# Side-chain replacements in a minibinder against a four helix bundle protein

The target is a four helix bundle protein from Bacteria candidate phyla.

Target sequence: MSNQIQNPNDSKGEPLVPYGASKKRYDLGERTAKFGEEIIEFCQSLPNMLVNRPLINQLVRAGTSIGANYMEADGAESKKDFQHKISIAKKESKETMHWLRMVAKANPAKQEKCRTLWKEAHEFTLIFSSILKKKK

Starting binder sequence: GKTRLEILRDKLDIFYDAIKDMRREIEELEEEMRRNGANEETEEELEQMKRAEADLWADFFHFLQAYINELLEELKRQ

Computed backbone of the complex, before any changes:
């Protein structure tokens, strides 16, 4: 059975396949927003330990800022502003990777989830790096 | 200032250049894997780059749709 992501049969006449069940949104705005939601959920799952409080504060801020800055870039009305917001989103993606490493150290039982989130943030850095590369 | 069409055109150009860059990096990694052999790390990196390319294409098409819609609106105003 093929599990490939399908071309959306997103006619507005609505195919029988439930929207989203076999179609994946590849919109960066949606993907970074969902990542921010996952970061929030993950942080809510962390043990209520004193060491976790500053880590959660940093991880939530950085992780949710990726999508916030991407959405600002999406609405930018100049190329300079667009690229500036993408550069901030990249910076926040790298910072998120750092805080996930710190949380993984403080919470060994959560290492697998940290690794999954870390890989997603890393993909954002790849995407944003490609967007920011200059041509001569 | 720039028109909305010009801004969307700039975004399309940026994403297309990003796609070309990602394609080049993918091809370079694929060639390295052929030359030196693949392993779990290089296969994971390749998969991440391919997912990144798909995201760049998706956003390119979203901006292309916006460009076409804006172009049609401009034609209606003429």
């Amino acid at each position: 059975m093929s599990n490939q992501i399908q071309n959306p049969n997103d006619s507005k006449g609505e195919p029988l396949v439930p929207y989203g069940a076999s179609k994946k949104r590849y919109d960066l705005g949606e993907r970074t927003a969902k990542f921010g939601e996952e970061i929030i959920e993950f942080c809510q799952s962390l043990p209520n330990m004193l060491v976790n409080r500053p880590l959660i504060n940093q991880l939530v801020r950085a992780g949710t800022s990726i999508g916030a800055n991407y959405m600002e870039a999406d609405g930018a009305e100049s190329k300079k502003d667009f690229q500036h917001k993408i550069s901030i989103a990249k910076k926040e993606s790298k910072e998120t990777m750092h805080w996930l490493r710190m949380v993984a150290k403080a919470n060994p039982a959560k290492q697998e989830k940290c690794r999954t989130l870390w890989k997603e943030a890393h993909e954002f850095t790849l995407i944003f790096s490609s967007i920011l590369k200059k041509k001569k | 200032g720039k028109t909305r069409l010009e801004i969307l055109r700039d975004k399309l150009d940026i994403f297309y250049d990003a796609i070309k860059d990602m394609r080049r990096e993918i091809e370079e990694l694929e060639e390295e894997m052929r030359r030196n052999g693949a392993n779990e790390e290089t296969e994971e990196e390749l998969e991440q780059m391919k997912r990144a390319e798909a995201d760049l294409w998706a956003d390119f098409f979203h901006f292309l749709q916006a460009y076409i819609n804006e172009l049609l609106e401009e034609l209606k105003r003429q």

All structures and outcomes here are computed predictions, not laboratory measurements.

## Lys2Glu

Taken alone, the Lys2Glu variant is predicted to bind more tightly than the starting binder, our first reference. In a binder loop, Lys2 has no lasting partner, whereas Glu2 hydrogen-bonds to the backbone of target Lys79. Binder Asp10 also settles against that lysine. A carboxylate can accept a backbone hydrogen bond and plausibly suits the nearby positive charge. This variant becomes the reference.

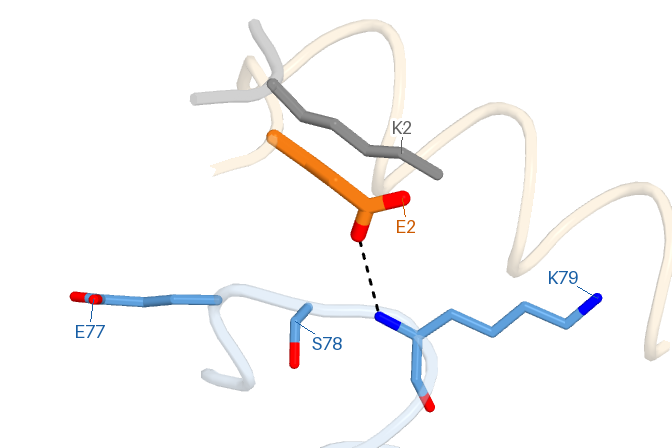
Lys2Glu, with the old side chain gray, the new one orange, and target Glu77, Ser78 and Lys79 blue. Dashes in these pictures mark polar contacts in a single prediction; the discussion ignores those that don't recur across predictions.

## Ala18Leu

Ala18Leu on this target: a large predicted impairment. Ala18, in the binder's first helix, rests against target Ser130 and Ile131, its backbone hydrogen-bonded to Ser130. With leucine, the binder cannot be placed reliably, suggesting too little room for the larger side chain. Alanine stays.

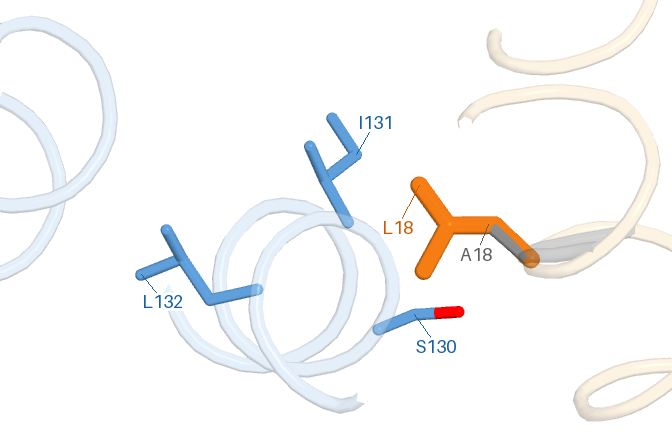
Ala18Leu overlaid on the reference pose, beside target Ser130, Ile131 and Leu132.

## Lys11Tyr

The takeaway for Lys11Tyr is that predicted binding deteriorates. From the first helix, Lys11 lies against target Phe82 and hydrogen-bonds to the target backbone at Ala73 and Asp74. Tyrosine keeps Phe82 and bonds to Ala73 and Ala76, but the binder shifts, separating its Asp10 from target Lys79 and its Ile14 from target Ile131. Fitting the ring may cost these neighbouring contacts. Lysine stays.

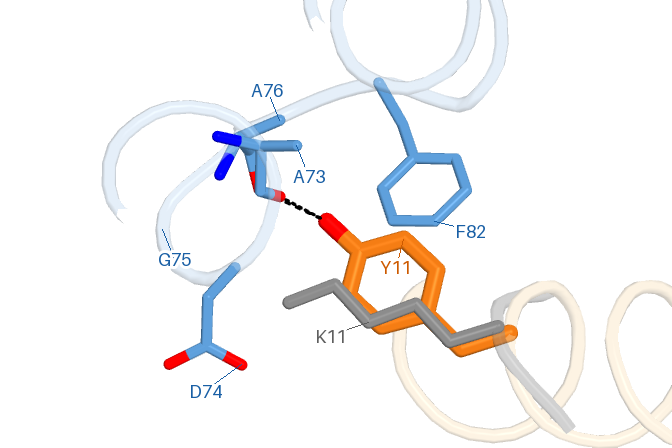
Lys11Tyr near target Ala73, Asp74, Ala76 and Phe82, with the reference overlaid on the new pose.

## Ala18Gln

It would seem that Ala18Gln leaves modelled affinity far lower. Alanine's close fit against target Ser130 and Ile131 again gives way to an uncertain arrangement. Since polar glutamine and nonpolar leucine both fare badly, size is the likely problem. The reference stands.

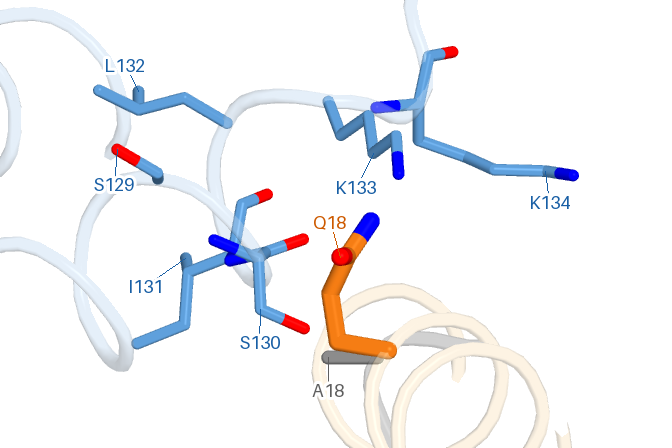
Ala18Gln overlaid on the reference pose, beside target Ser129 through Lys134.

## Ala18Ser

Once Ala18Ser is made, the binder is expected to grip about as tightly as the reference. Serine touches target Ser130 and hydrogen-bonds to its backbone, but gives up target Ile131, while binder Gln48 and Leu56 lose contacts elsewhere. A small side chain apparently fits even when polar. Alanine is retained.

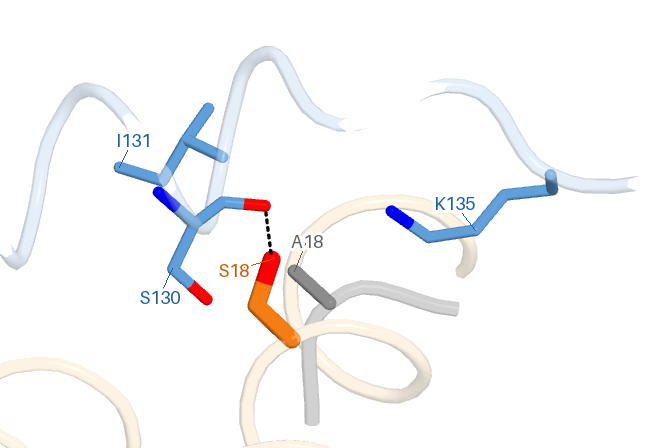
Ala18Ser beside target Ser130, Ile131 and Lys135.

## Asp59Glu

By itself, Asp59Glu is predicted to tighten binding. In the binder's second helix, both acids touch target Leu28 and hydrogen-bond to its backbone and to target Tyr70. Glutamate additionally packs against Tyr70. Its extra methylene may improve the fit, although the like charge of target Asp27 remains close and binder Ala18 loses its backbone hydrogen bond. Glu59 joins the reference.

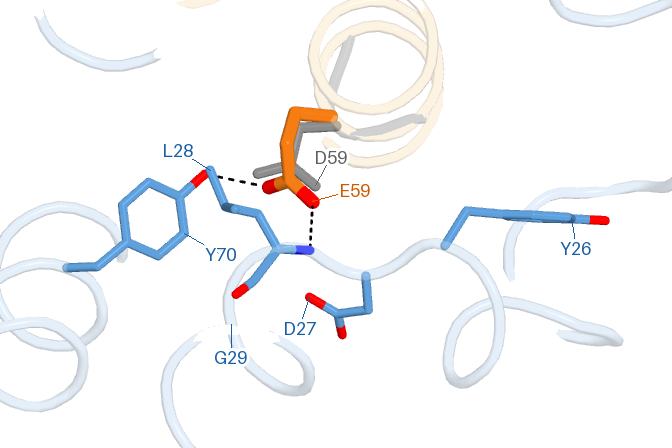
Asp59Glu near target Asp27, Leu28 and Tyr70, with the previous binder overlaid on the new pose.

## Phe61Val

For Phe61Val, the prediction is a probable wash. Neither side chain at this second-helix position holds a contact with the target, which may be why the ring is dispensable. The reference keeps phenylalanine.

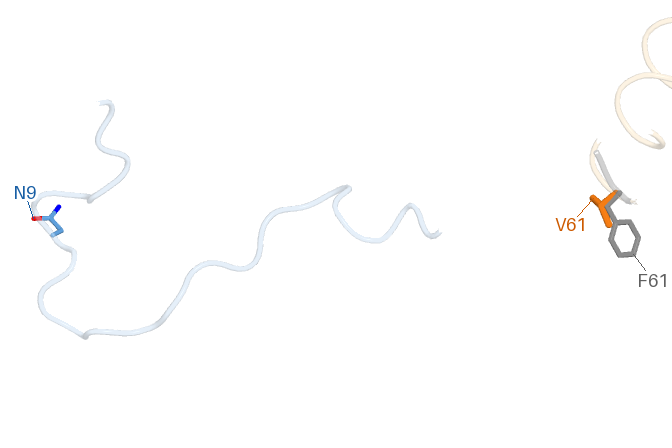
Phe61Val with target Asn9.

## Met49Leu

Here is the takeaway for Met49Leu: computed binding holds steady. Met49, in the second helix, only grazes target Leu126, and leucine has no regular partner. Elsewhere, binder Phe63 and Glu59 approach target Asp74. The lost contact seems too marginal to matter, and the replacement is not kept.

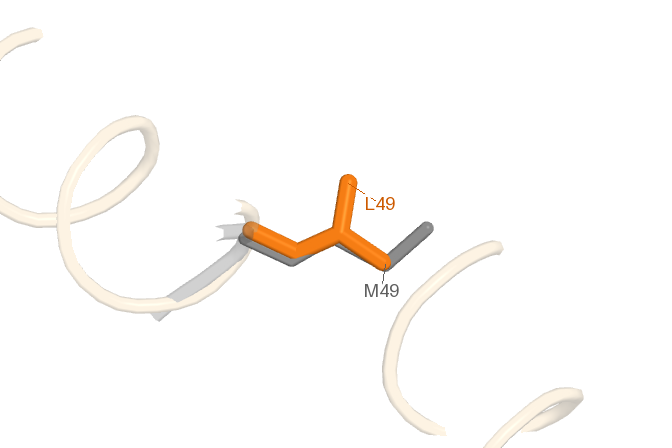
Met49Leu, with the reference overlaid on the new pose and no target residue near enough to draw.

## Ile14Val

Ile14Val appears to leave predicted affinity lower. From the first helix, Ile14 spans target Lys79, Phe82 and Ile131, whereas valine, one carbon smaller, reaches only Phe82. Other contacts rearrange too, with binder Glu2 no longer resting on target Ser78. Isoleucine probably fills a space that valine leaves partly empty, and it stays.

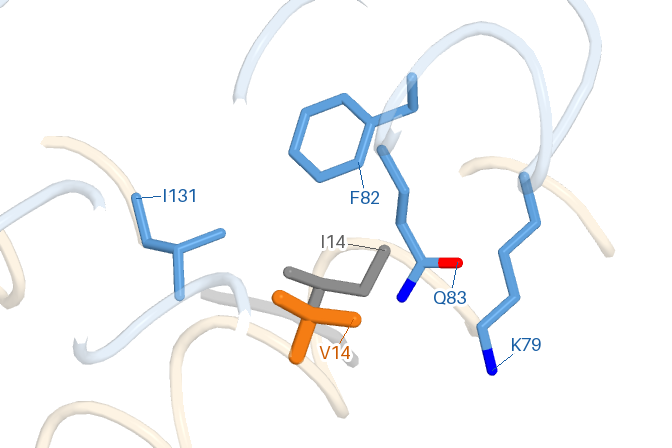
Ile14Val among target Lys79, Phe82, Gln83 and Ile131.

## Met22Val

With Met22Val in place, the modelled grip is about as tight as that of the reference. In the first helix, Met22 leans on target Leu126, while valine merely brushes target Ser130. Some contacts change elsewhere, but packing against Leu126 seems to count for little. Methionine remains.

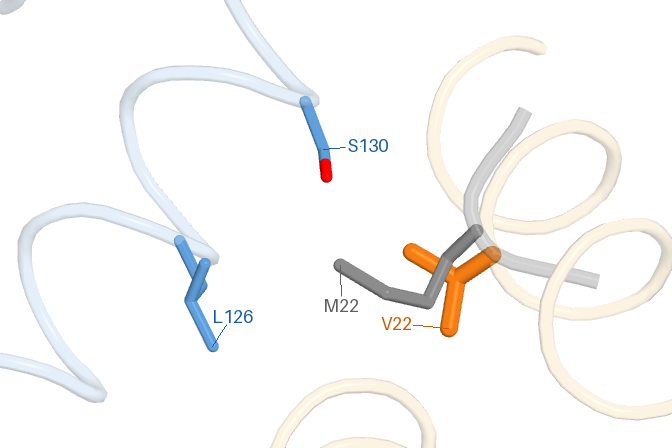
Met22Val near target Leu126 and Ser130.

## Glu53Tyr

On its own, the Glu53Tyr variant is predicted to bind about as tightly as the reference. Neither residue engages the target consistently from this second-helix site. The binder shifts, regaining the Ala18 backbone bond to target Ser130 but losing its Asp17 salt bridge to target Lys135 and its Leu56 contact with target Ile127. These changes may offset each other. Glutamate stays.

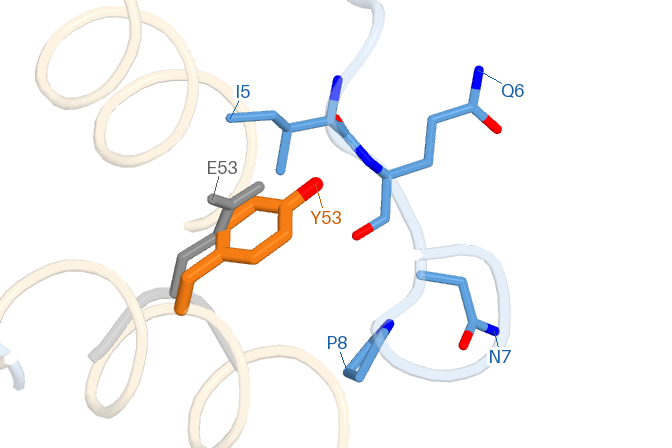
Glu53Tyr with target Ile5, Gln6, Asn7 and Pro8.

## Lys11Met

Lys11Met on this target: no clear change in predicted binding. Methionine preserves the contact with target Phe82 but cannot supply lysine's hydrogen bonds to the target backbone. This suggests that much of lysine's value lies in its hydrocarbon stem. The reference is unchanged.

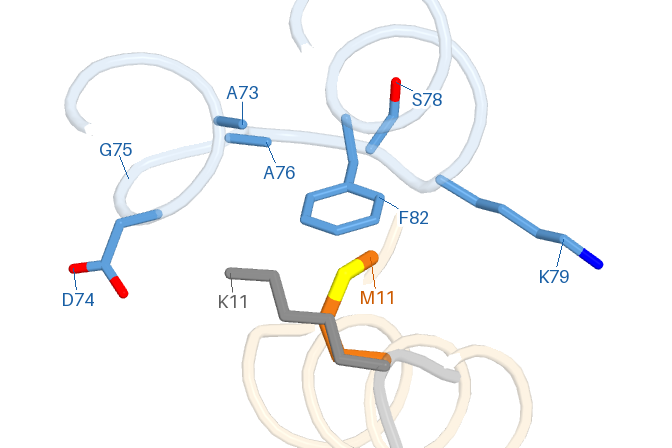
Lys11Met near target Ala73, Asp74 and Phe82.

## Gln65Phe

The upshot of Gln65Phe is that expected binding stays level. Both residues lack a persistent target contact from this part of the second helix, so the added hydrophobic surface presumably has nothing to bury against. Glutamine is kept.

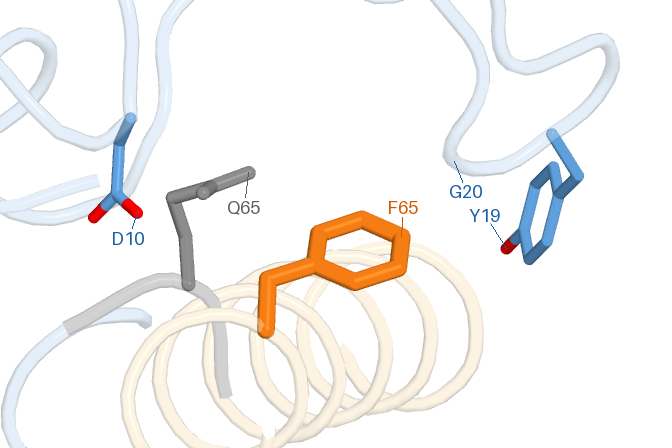
Gln65Phe with target Asp10, Tyr19 and Gly20.

## Asp55Ser

It would seem that Asp55Ser raises computed affinity. In the second helix, Asp55 forms a salt bridge with target Arg31 and touches target Ile127, while serine simply hydrogen-bonds to Arg31. The contacts alone do not explain the gain, though a small neutral group may be cheaper to bury than a carboxylate. Ser55 enters the reference.

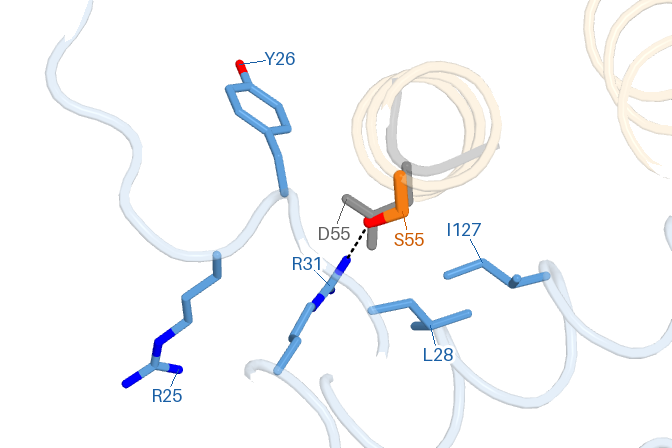
Asp55Ser near target Tyr26, Arg31 and Ile127.

## Leu56Val

Once Leu56Val is made, the binder is expected to hold the target more loosely. From the second helix, Leu56 covers target Ile127 and Ile131, but valine reaches only Ile127. Binder Asp21 also loses its salt bridge to target Lys133. Poorer coverage of the hydrophobic patch is a likely cause, and leucine stays.

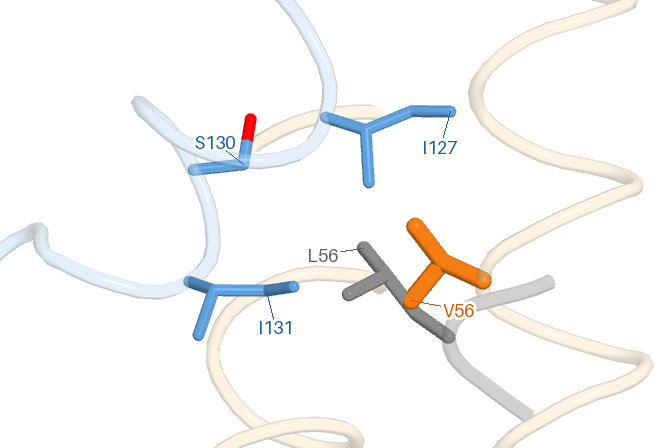
Leu56Val beside target Ile127, Ser130 and Ile131.

## Leu56Ala

Taken alone, Leu56Ala is predicted to weaken binding. Alanine loses both target isoleucines, and although binder Met22 now meets target Ile127, it apparently cannot compensate. Both shorter replacements thus point to a need for leucine's reach. The reference keeps Leu56.

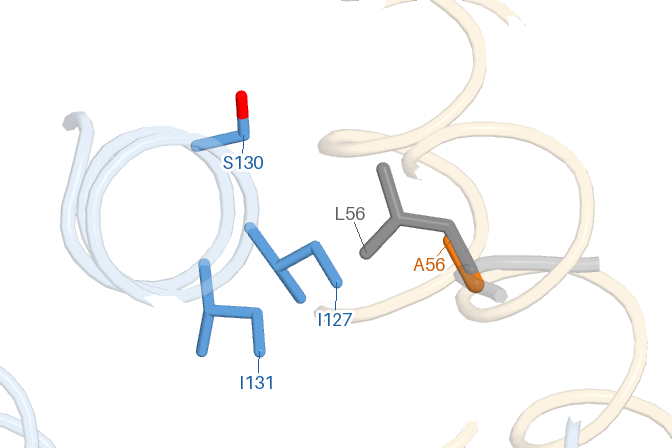
Leu56Ala beside target Ile127, Ser130 and Ile131.

## Ile7Thr

Ile7Thr on this target: a predicted improvement. In the first helix, threonine keeps isoleucine's contacts with target Glu77 and Ser78 and adds a hydrogen bond to the Glu77 backbone. Its hydroxyl plausibly suits this polar loop. Binder Lys11 gains a bond to the backbone of target Ala76, while binder Asp21 and Met22 part from target Lys133 and Leu126. Thr7 is carried forward.

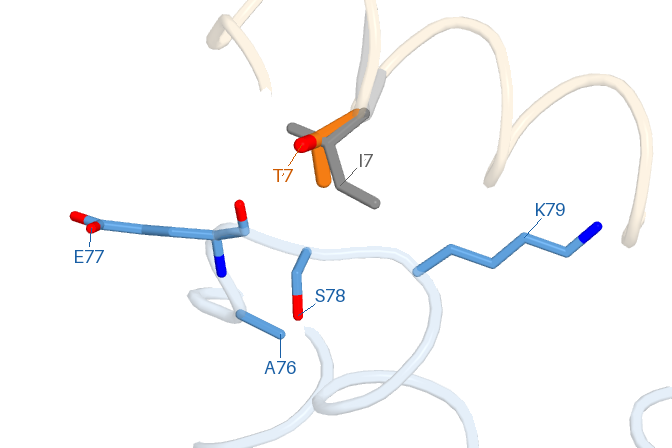
Ile7Thr beside target Ala76 through Lys79, with the previous binder overlaid on the new pose.

## Lys11Ile

The takeaway for Lys11Ile is that modelled binding holds steady. Isoleucine gives up hydrogen bonds to the target backbone at Ala73, Asp74 and Ala76 but still meets target Phe82. As with methionine, nonpolar contact appears sufficient. Lysine is retained.

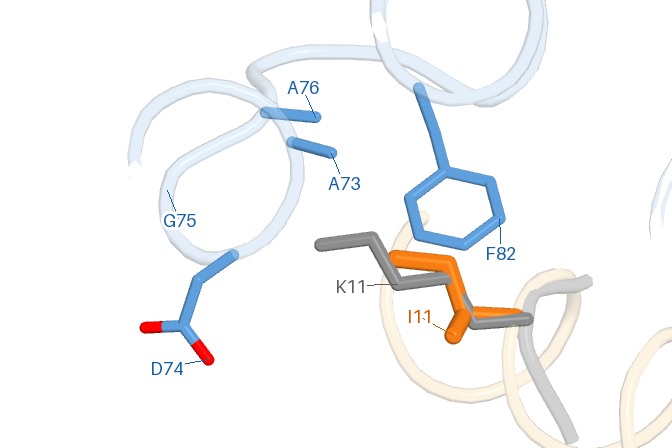
Lys11Ile near target Ala73, Asp74, Ala76 and Phe82.

## Lys2Glu, Ile7Thr, Asp55Ser and Asp59Glu together

The best design combines these four replacements and is predicted to bind far better than the starting binder, with a confidently modelled interface.

Final sequence: GETRLETLRDKLDIFYDAIKDMRREIEELEEEMRRNGANEETEEELEQMKRAEASLWAEFFHFLQAYINELLEELKRQ

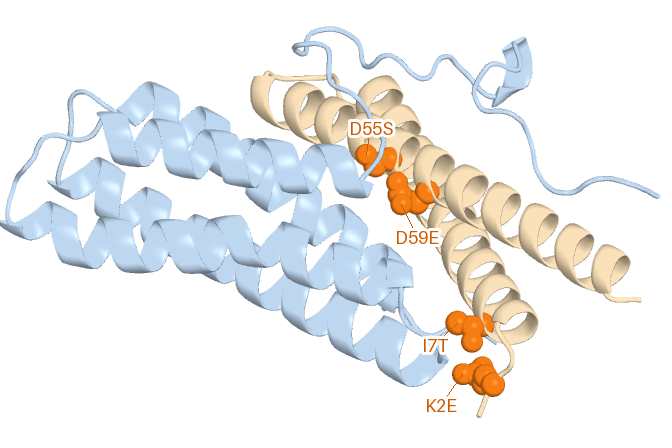
The final complex, with the target pale blue, the binder pale orange and the replaced side chains as orange spheres.

## What this target wants from a binder

The predictions favor a hydrophobic centre in which binder Ile14 and Leu56, alongside the untested Phe15 and Ala52, cover target Phe82, Ile127 and Ile131. Binder position 18 needs a small residue, alanine or serine. Position 11 accepts lysine, methionine or isoleucine against target Phe82.

Around that centre, they favor well-placed hydrogen-bonding groups: binder Glu2 and Thr7 for the backbone of the target's Glu77 to Lys79 stretch, neutral Ser55 for target Arg31, and the longer acid Glu59 for target Leu28 and Tyr70. The replacements tried at binder positions 22, 49, 53, 61 and 65 make little difference.

The changes to avoid, by these predictions, are shorter side chains at binder positions 14 and 56, tyrosine at 11 and, above all, added bulk at 18.